Residue replacements in a nanobody against a DUF6894 protein

The target is a DUF6894 domain-containing protein from Methylobacteriaceae.

Target sequence: MPRYFFDTHDGEFHRDDEGSEQADFEAARKEAMIFLPEVARWEIPKDGDHRSFSVFVRDESGAIVYTGTLTYSGLRLTSAG

Starting nanobody, numbered sequentially along the chain: QVQLQESGGGLVQAGGSLRLSCTTSGFINYLDVLSWFRQAPGEEREFVGAIRGGGGSTDYADSVKGRFTISRDNAKNTFYLQMNSLKTEDTAVYYCAKSRLRGGVREGDGYTYWGQGTQVTVSS

Predicted structure:
Amino acid sequence: MPRYFFDTHDGEFHRDDEGSEQADFEAARKEAMIFLPEVARWEIPKDGDHRSFSVFVRDESGAIVYTGTLTYSGLRLTSAG
Amino acid sequence: QVQLQESGGGLVQAGGSLRLSCTTSGFINYLDVLSWFRQAPGEEREFVGAIRGGGGSTDYADSVKGRFTISRDNAKNTFYLQMNSLKTEDTAVYYCAKSRLRGGVREGDGYTYWGQGTQVTVSS
């Protein structure tokens, strides 16, 4: 099976040196679509109203073949009352 | 093929401390989740805690919060469980596990790689 690498950016770049075997591009794309919400679930409640998470799917040739980005922006609108 | 190996188990008196290590033959990556589970005789395997492979985010079972701390050293491909204020009910075989980040980190069936376990016995 082809190997794909899932580099990420959450304010800093994180290279995926291990990668994982995926049946094809569509499988790798779906895997990236799983990773982004999971990173957000762990990180957004920690602090901050503005977070952005990106994944870059890289194939064995080193080419980036897919990218996805998930952005959260929160704003306090009014004080209670 | 990633292999995990626990170490540091043993016999300790209640109130004591113990540190477990889990060494992985592969990398610890930003998209990994690293966890500890335990199993006492006749009981189901129980989630203890997890840490992300990147950043410092952790999740702990209520029964160990404030007493156990998970940490990692990605350069050494190792993560740790520091167990303080140990109780007799902490007696179990402790397992480390690793997976790519997925939902349900507290459920054991979501983990790809497991260690073989190390015995921790807390005497009163």

All structures and binding effects described here are computed predictions, and none comes from an experiment.

What does L31M do in CDR1, where the binder's Leu31 rests against target Phe6, Thr8 and Phe35? It is predicted to be helpful, and this design becomes the running best. Met31 keeps the same partners, while binder Tyr30 and Leu101 gain contact with target Phe35 and binder Arg100 loses it. The flexible, unbranched methionine may let its neighbours settle around that ring.

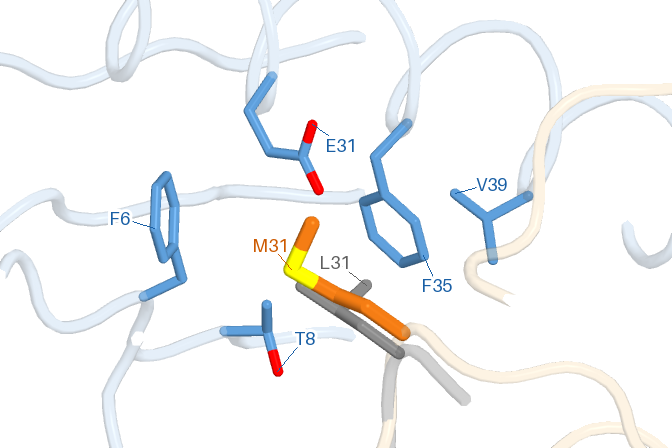
L31M near target Phe6, Thr8 and Phe35, with the old side chain gray, the new one orange and target residues blue. The close-ups each come from a single predicted structure, whose polar contacts are dashed; a bond that most other predictions lack is treated as absent in the text.

How does Y30R fare, given that binder Tyr30 hydrogen-bonds to target Asp10 and touches Thr8, His14 and Phe35? It is predicted to weaken binding and is dropped. Arg30 engages only target His14, and binder Asn29 loses its hydrogen bond to target Glu18. Arginine probably covers this partly nonpolar patch less well than the ring does.

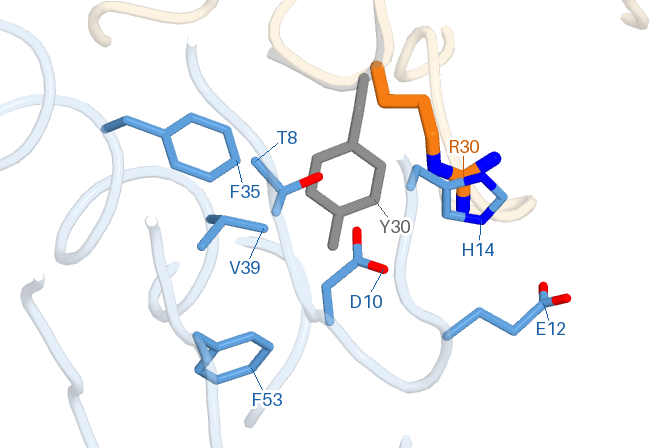
Y30R beside target Thr8, Asp10, His14 and Phe35.

In CDR2, binder Arg52 lies against target Trp42 and forms a salt bridge with Glu43, so what follows from R52N? The replacement is predicted to be very harmful and is not kept. Asn52 hydrogen-bonds to target Glu43 but no longer reaches Trp42. The short, neutral side chain apparently gives up the charge pairing without offering nonpolar contact in return.

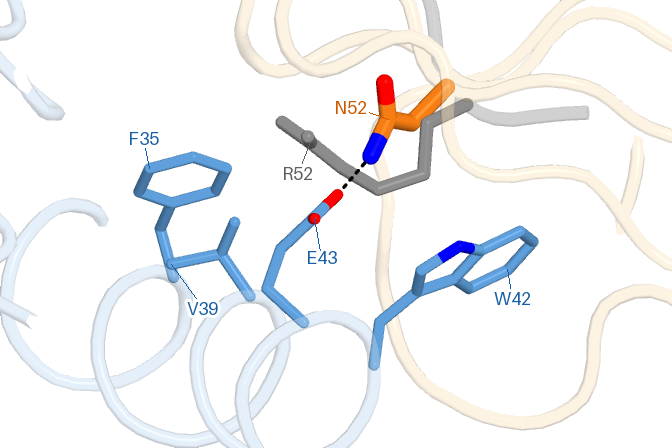
R52N beside target Trp42 and Glu43.

What happens with S57I and G103D together? Binder Ser57 touches target Trp42 and Lys46 and hydrogen-bonds to Glu43, while the backbone of binder Gly103 bonds to target Glu38. The pair is predicted to weaken binding greatly and is discarded. The nanobody shifts, its Ile57 backbone now bonds to target Glu38, and its Asp103 finds no lasting partner. Repulsion between the acids may contribute, though neither replacement is tested alone.

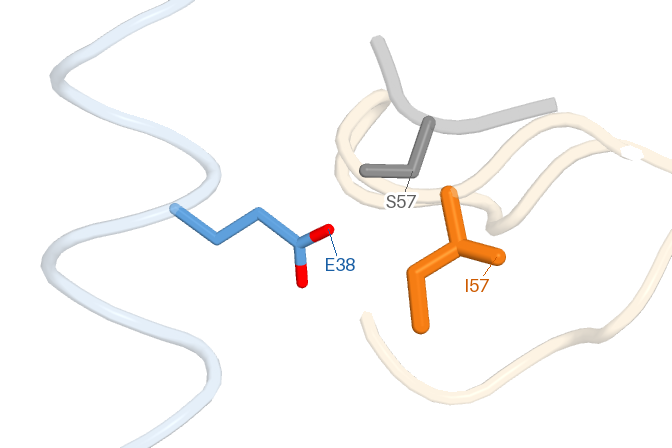
S57I near target Glu38, with the old binder laid onto the new pose.

What if Y30T and R52L replace both the tyrosine bonded to target Asp10 and the arginine paired with target Glu43? This design is predicted to strengthen binding, and both replacements join L31M in the running best. Thr30 hydrogen-bonds to the backbone of target Phe6 and touches His14 and Asp16, while Leu52 meets target Phe35 and Trp42. Binder Ala50 and the Thr58 backbone also reach Trp42. A closer fit around the aromatic rings plausibly outweighs the lost salt bridge, but the credit belongs to the pair.

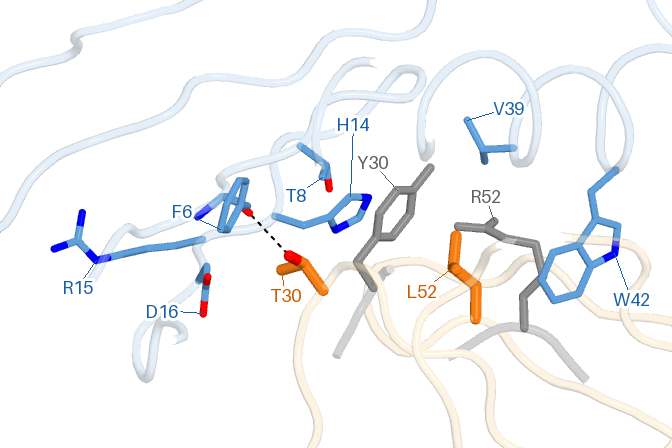
Y30T and R52L among target Phe6, His14, Asp16 and Trp42.

How do L101D and V105I play out in CDR3? Binder Leu101 sits against target Phe35, Glu38, Val39 and Trp42, and binder Val105 also touches Trp42. Together they are predicted to be very harmful and are left behind. No reliable binding arrangement emerges. Aspartate would put a negative charge on a largely hydrophobic surface beside a glutamate, which may be costly, though its effect cannot be told apart from that of V105I.

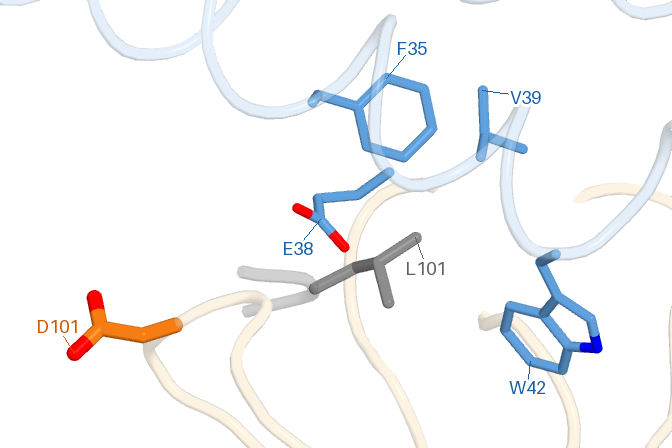
L101D laid onto the earlier design's pose, near target Phe35, Glu38, Val39 and Trp42.

What about R102Y with V105W, where binder Arg102 pairs with target Glu31 and touches Ile34, and binder Val105 meets target Trp42? The combination is predicted to be harmless but no improvement, so the running best stands. Tyr102 only grazes target Glu38, while Trp105 spreads over target Arg41 and Trp42. The broader contact may offset the lost salt bridge.

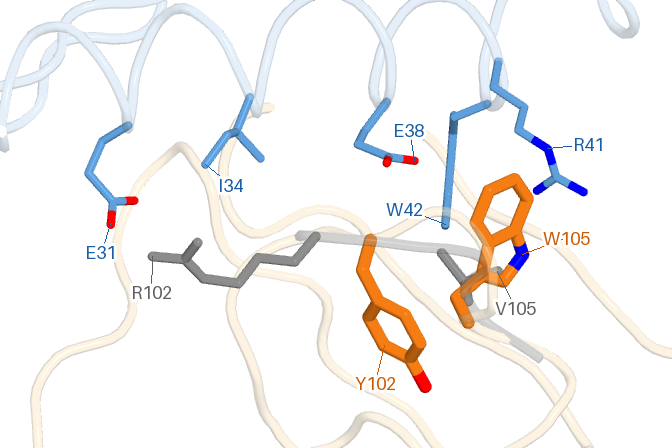
R102Y and V105W near target Glu31, Glu38, Arg41 and Trp42.

Do I51F and G55D matter, when binder Ile51 only brushes target Trp42 and binder Gly55 only brushes target Asp10 and His14? They are predicted to weaken binding sharply and are dropped. The nanobody can no longer be placed with confidence. Aspartate near target Asp10 could be repelled, or the bulky phenylalanine could distort the base of CDR2.

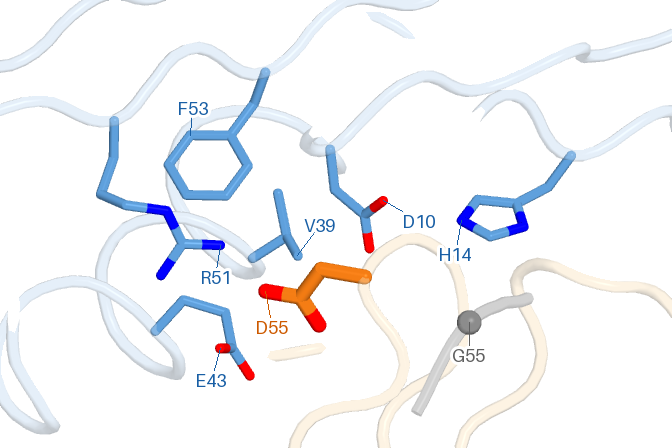
G55D laid onto the earlier design's pose, near target Asp10 and His14.

What comes of I51L with T58I? Binder Ile51 lies at the edge of target Trp42, and the backbone of binder Thr58 hydrogen-bonds to target Trp42 and Lys46. This pair is predicted to be very harmful and is not kept. Leu51 has no persistent contact, and Ile58 touches target Trp42 but keeps only the backbone bond to Lys46. Binder Ala50 also parts from Trp42, suggesting that CDR2 sits differently.

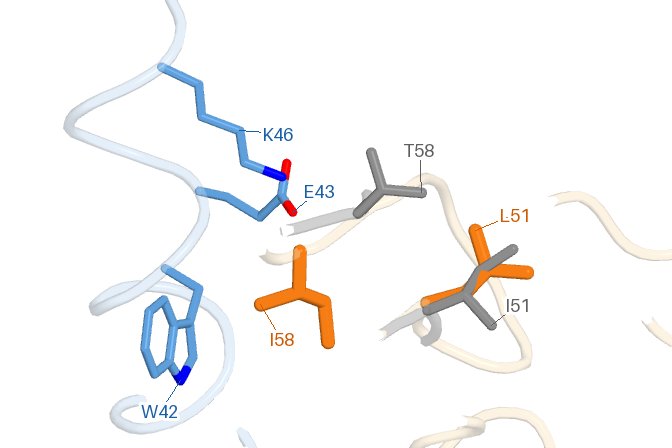
T58I and I51L near target Trp42, Glu43 and Lys46.

How does the design respond to M31H and G54Q? Binder Met31 nestles against target Phe6, Glu31 and Phe35, and binder Gly54 skims target Asp10 and His14. The replacements are predicted to weaken binding greatly and are discarded. The modelled complex is too uncertain to show new contacts. Polar, rigid histidine may suit the phenylalanines poorly, and glutamine may strain a glycine-rich turn.

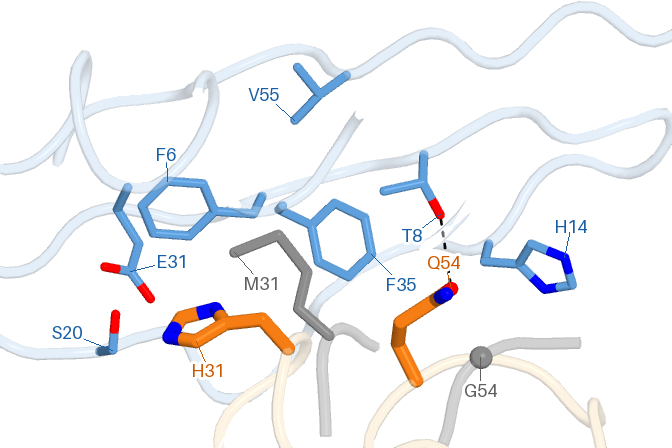
M31H and G54Q with target Phe6, His14, Glu31 and Phe35.

What does T30Y do alongside G104D? Binder Thr30 bonds to the backbone of target Phe6, and binder Gly104 makes faint contact with target Glu38 and Arg41. The pair is predicted to be harmful, leaving the running best unchanged. Tyr30 recovers its hydrogen bond to target Asp10, and Asp104 holds nothing steadily. Binder Val33 and Ala50 lose target Trp42, so the larger ring may unsettle nearby packing, although the added acid could also be responsible.

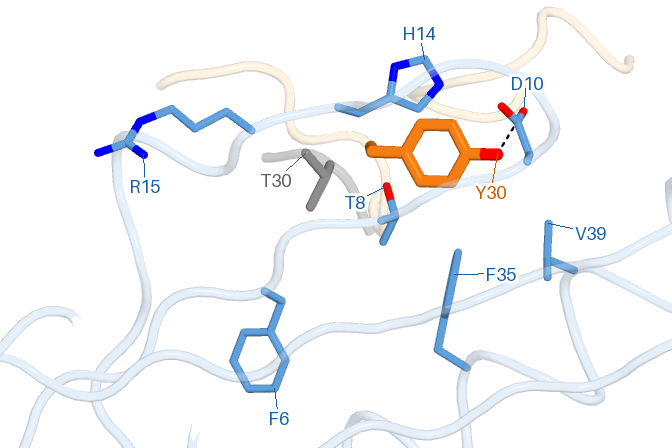
T30Y near target Phe6, Thr8, Asp10, His14 and Phe35.

And T30K with D59E, where binder Thr30 also touches target His14 and Asp16, and binder Asp59 leans on target Trp42? These are predicted to be very harmful and are set aside. With no dependable pose, contacts cannot explain the result. Arginine also fares poorly at position 30, hinting that long, positive side chains fit badly despite the nearby acids.

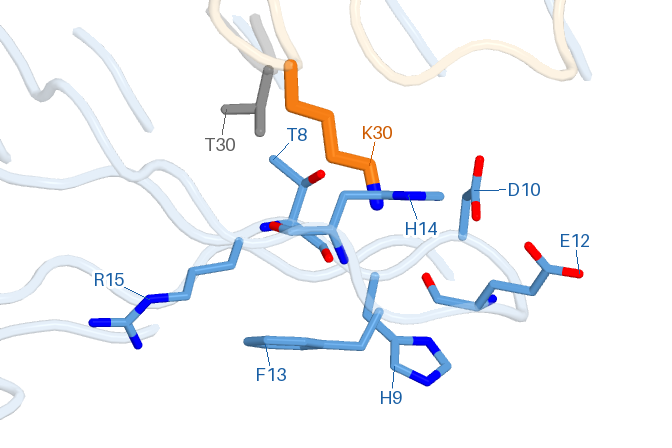
T30K laid onto the earlier design's pose, near target Thr8, Asp10 and His14.

What is the effect of F27H, at a binder ring that lies against target Glu18? It is predicted to be harmless, with no clear gain, and is not carried forward. His27 preserves the contact and adds a hydrogen bond to the same glutamate. That bond may do little more than replace bonds to water.

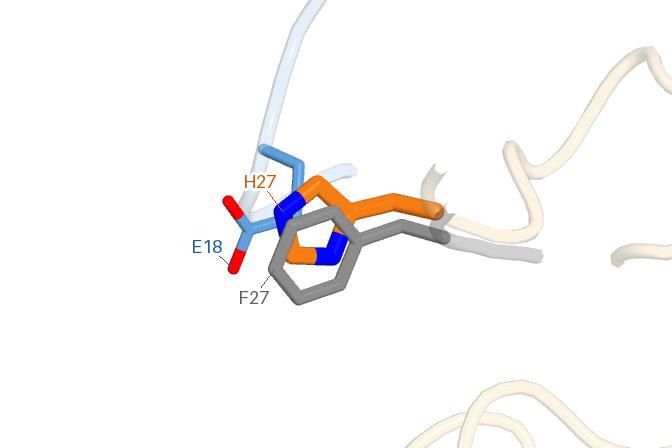
F27H beside target Glu18.

How does T30Y fare with L52I, when binder Thr30 holds the backbone of target Phe6 and binder Leu52 spans target Phe35 and Trp42? The pair is predicted to weaken binding greatly and is dropped. The pose moves, Tyr30 again bonds to target Asp10, and Ile52 touches only target Trp42. Losing the bridge between the two rings may be part of the cost.

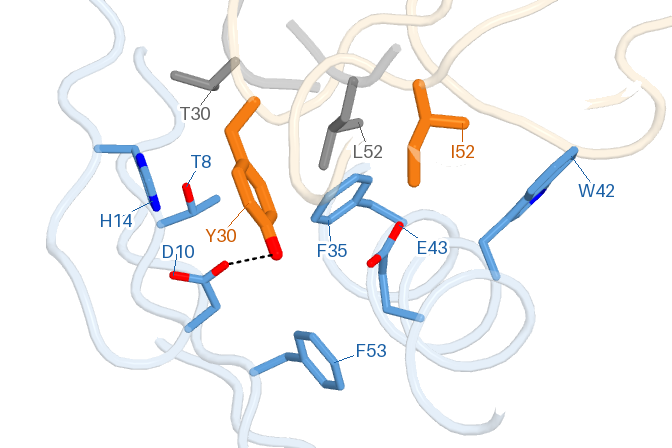
T30Y and L52I among target Asp10, His14, Phe35 and Trp42.

What follows from A50L and R100Y, given that binder Ala50 touches target Trp42 and binder Arg100 forms a salt bridge with target Glu31? They are predicted to be very harmful and are not kept. The nanobody finds no well-defined placement. Leucine may crowd a space sized for alanine, and tyrosine removes a charge pair, but their effects cannot be separated.

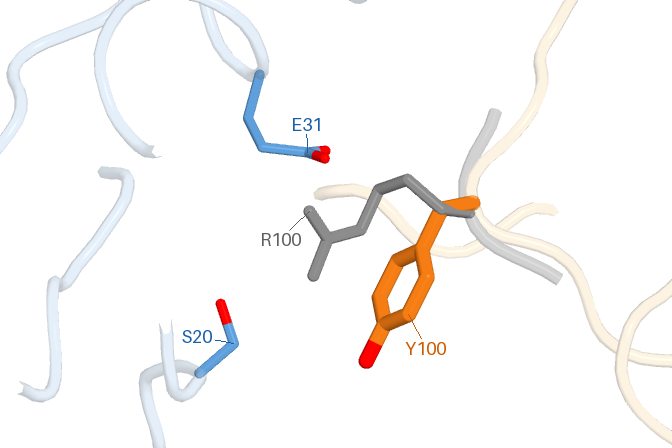
R100Y laid onto the earlier design's pose, near target Ser20 and Glu31.

What happens when L52F puts a ring where the binder's leucine meets target Phe35 and Trp42? It is predicted to weaken binding sharply, so leucine stays. Phe52 keeps both partners and adds target Val39, but binder Ala50 loses its contact with target Trp42, as does the Thr58 backbone. The extra bulk seems to gain local contact at the expense of the surrounding CDR2 residues.

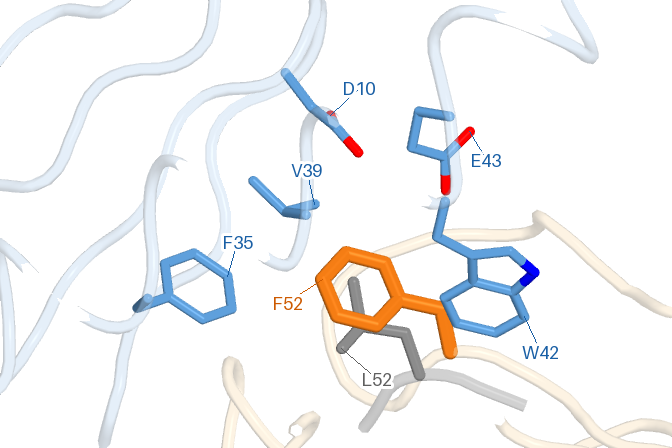
L52F near target Phe35, Val39 and Trp42.

What comes of F27K with G54Y, where binder Phe27 rests on target Glu18 and binder Gly54 lightly touches target Asp10 and His14? The pair is predicted to be very harmful and is not carried forward. Lys27 only grazes target Asp17 and Glu18, while Tyr54 hydrogen-bonds to target Asp10 and lies against it and His14. Binder Thr30 loses its bond to the target Phe6 backbone, so the new ring may displace CDR1, although removing Phe27 could also contribute.

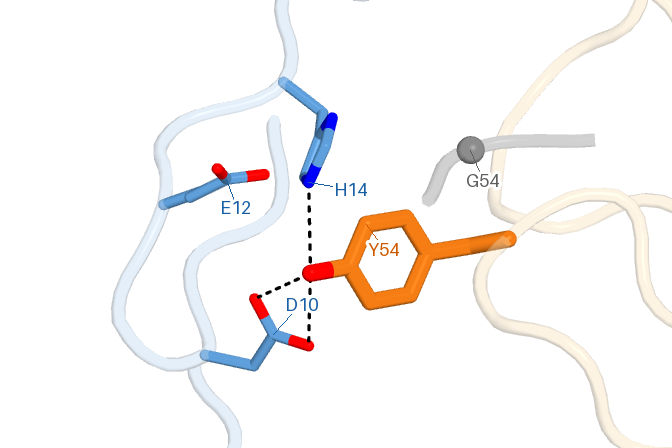
G54Y near target Asp10, Glu12 and His14.

How does L52I alone compare, replacing the binder's leucine between target Phe35 and Trp42 with its isomer? It is predicted to weaken binding greatly and is discarded. Ile52 retains target Trp42 but misses Phe35, and binder Thr58 loses its backbone bond to Trp42. Shape therefore appears to matter as well as hydrophobicity. This replacement could by itself account for the result of its earlier pairing with T30Y.

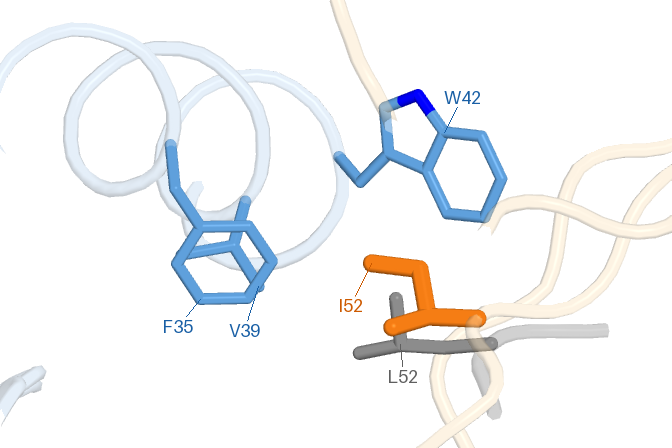
L52I near target Phe35, Val39 and Trp42.

What do G108E and G110L do, at two CDR3 glycines with no lasting contact with the target? They are predicted to strengthen binding, and both enter the running best. Neither Glu108 nor Leu110 engages the target steadily, so contacts do not explain the gain. Replacing flexible glycines might stabilize the loop, but that is conjecture.

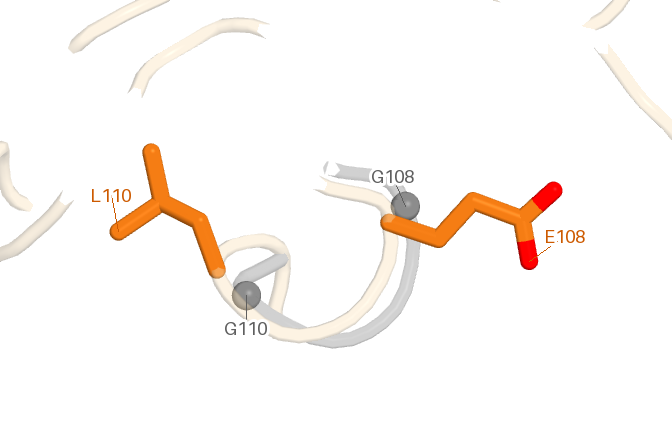
G108E and G110L, with no target residue close enough to be drawn.

The best design overall carries Y30T, L31M, R52L, G108E and G110L. It is predicted to bind far better than the starting nanobody, with a confidently modelled interface.

Final sequence: QVQLQESGGGLVQAGGSLRLSCTTSGFINTMDVLSWFRQAPGEEREFVGAILGGGGSTDYADSVKGRFTISRDNAKNTFYLQMNSLKTEDTAVYYCAKSRLRGGVREEDLYTYWGQGTQVTVSS

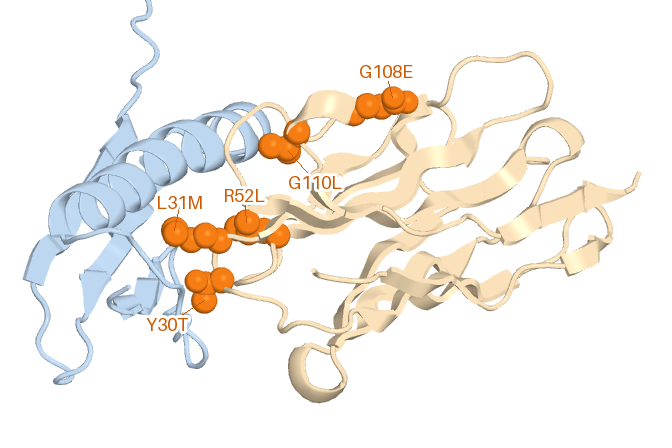
The final complex, with the target pale blue, the binder pale orange and side chains that differ from the start as orange spheres.

The predictions favor a binder that covers the target's helical face around Phe35 and Trp42 with closely fitting nonpolar side chains. On the binder, that means flexible Met31, Leu101 and especially Leu52, where neither isoleucine nor phenylalanine substitutes. Binder Val33, small Ala50, Asp59 and Val105 complete the surroundings of target Trp42.

Around that core, the favored design uses short polar groups: binder Thr30 bonds to the target Phe6 backbone, Ser57 to target Glu43, and the Thr58 backbone to target Trp42 and Lys46. Binder Arg100 and Arg102 pair with target Glu31. Position 27 accepts histidine, 102 and 105 tolerate aromatic residues together, and Glu108 with Leu110 is favored away from the contact surface.

The predictions argue against arginine at binder position 30 and asparagine at 52. Less certainly, because these replacements come in pairs, they also disfavor lysine at 27 or 30, histidine at 31, new acids at 55, 101, 103 and 104, and added bulk along CDR2, including its glycine turn.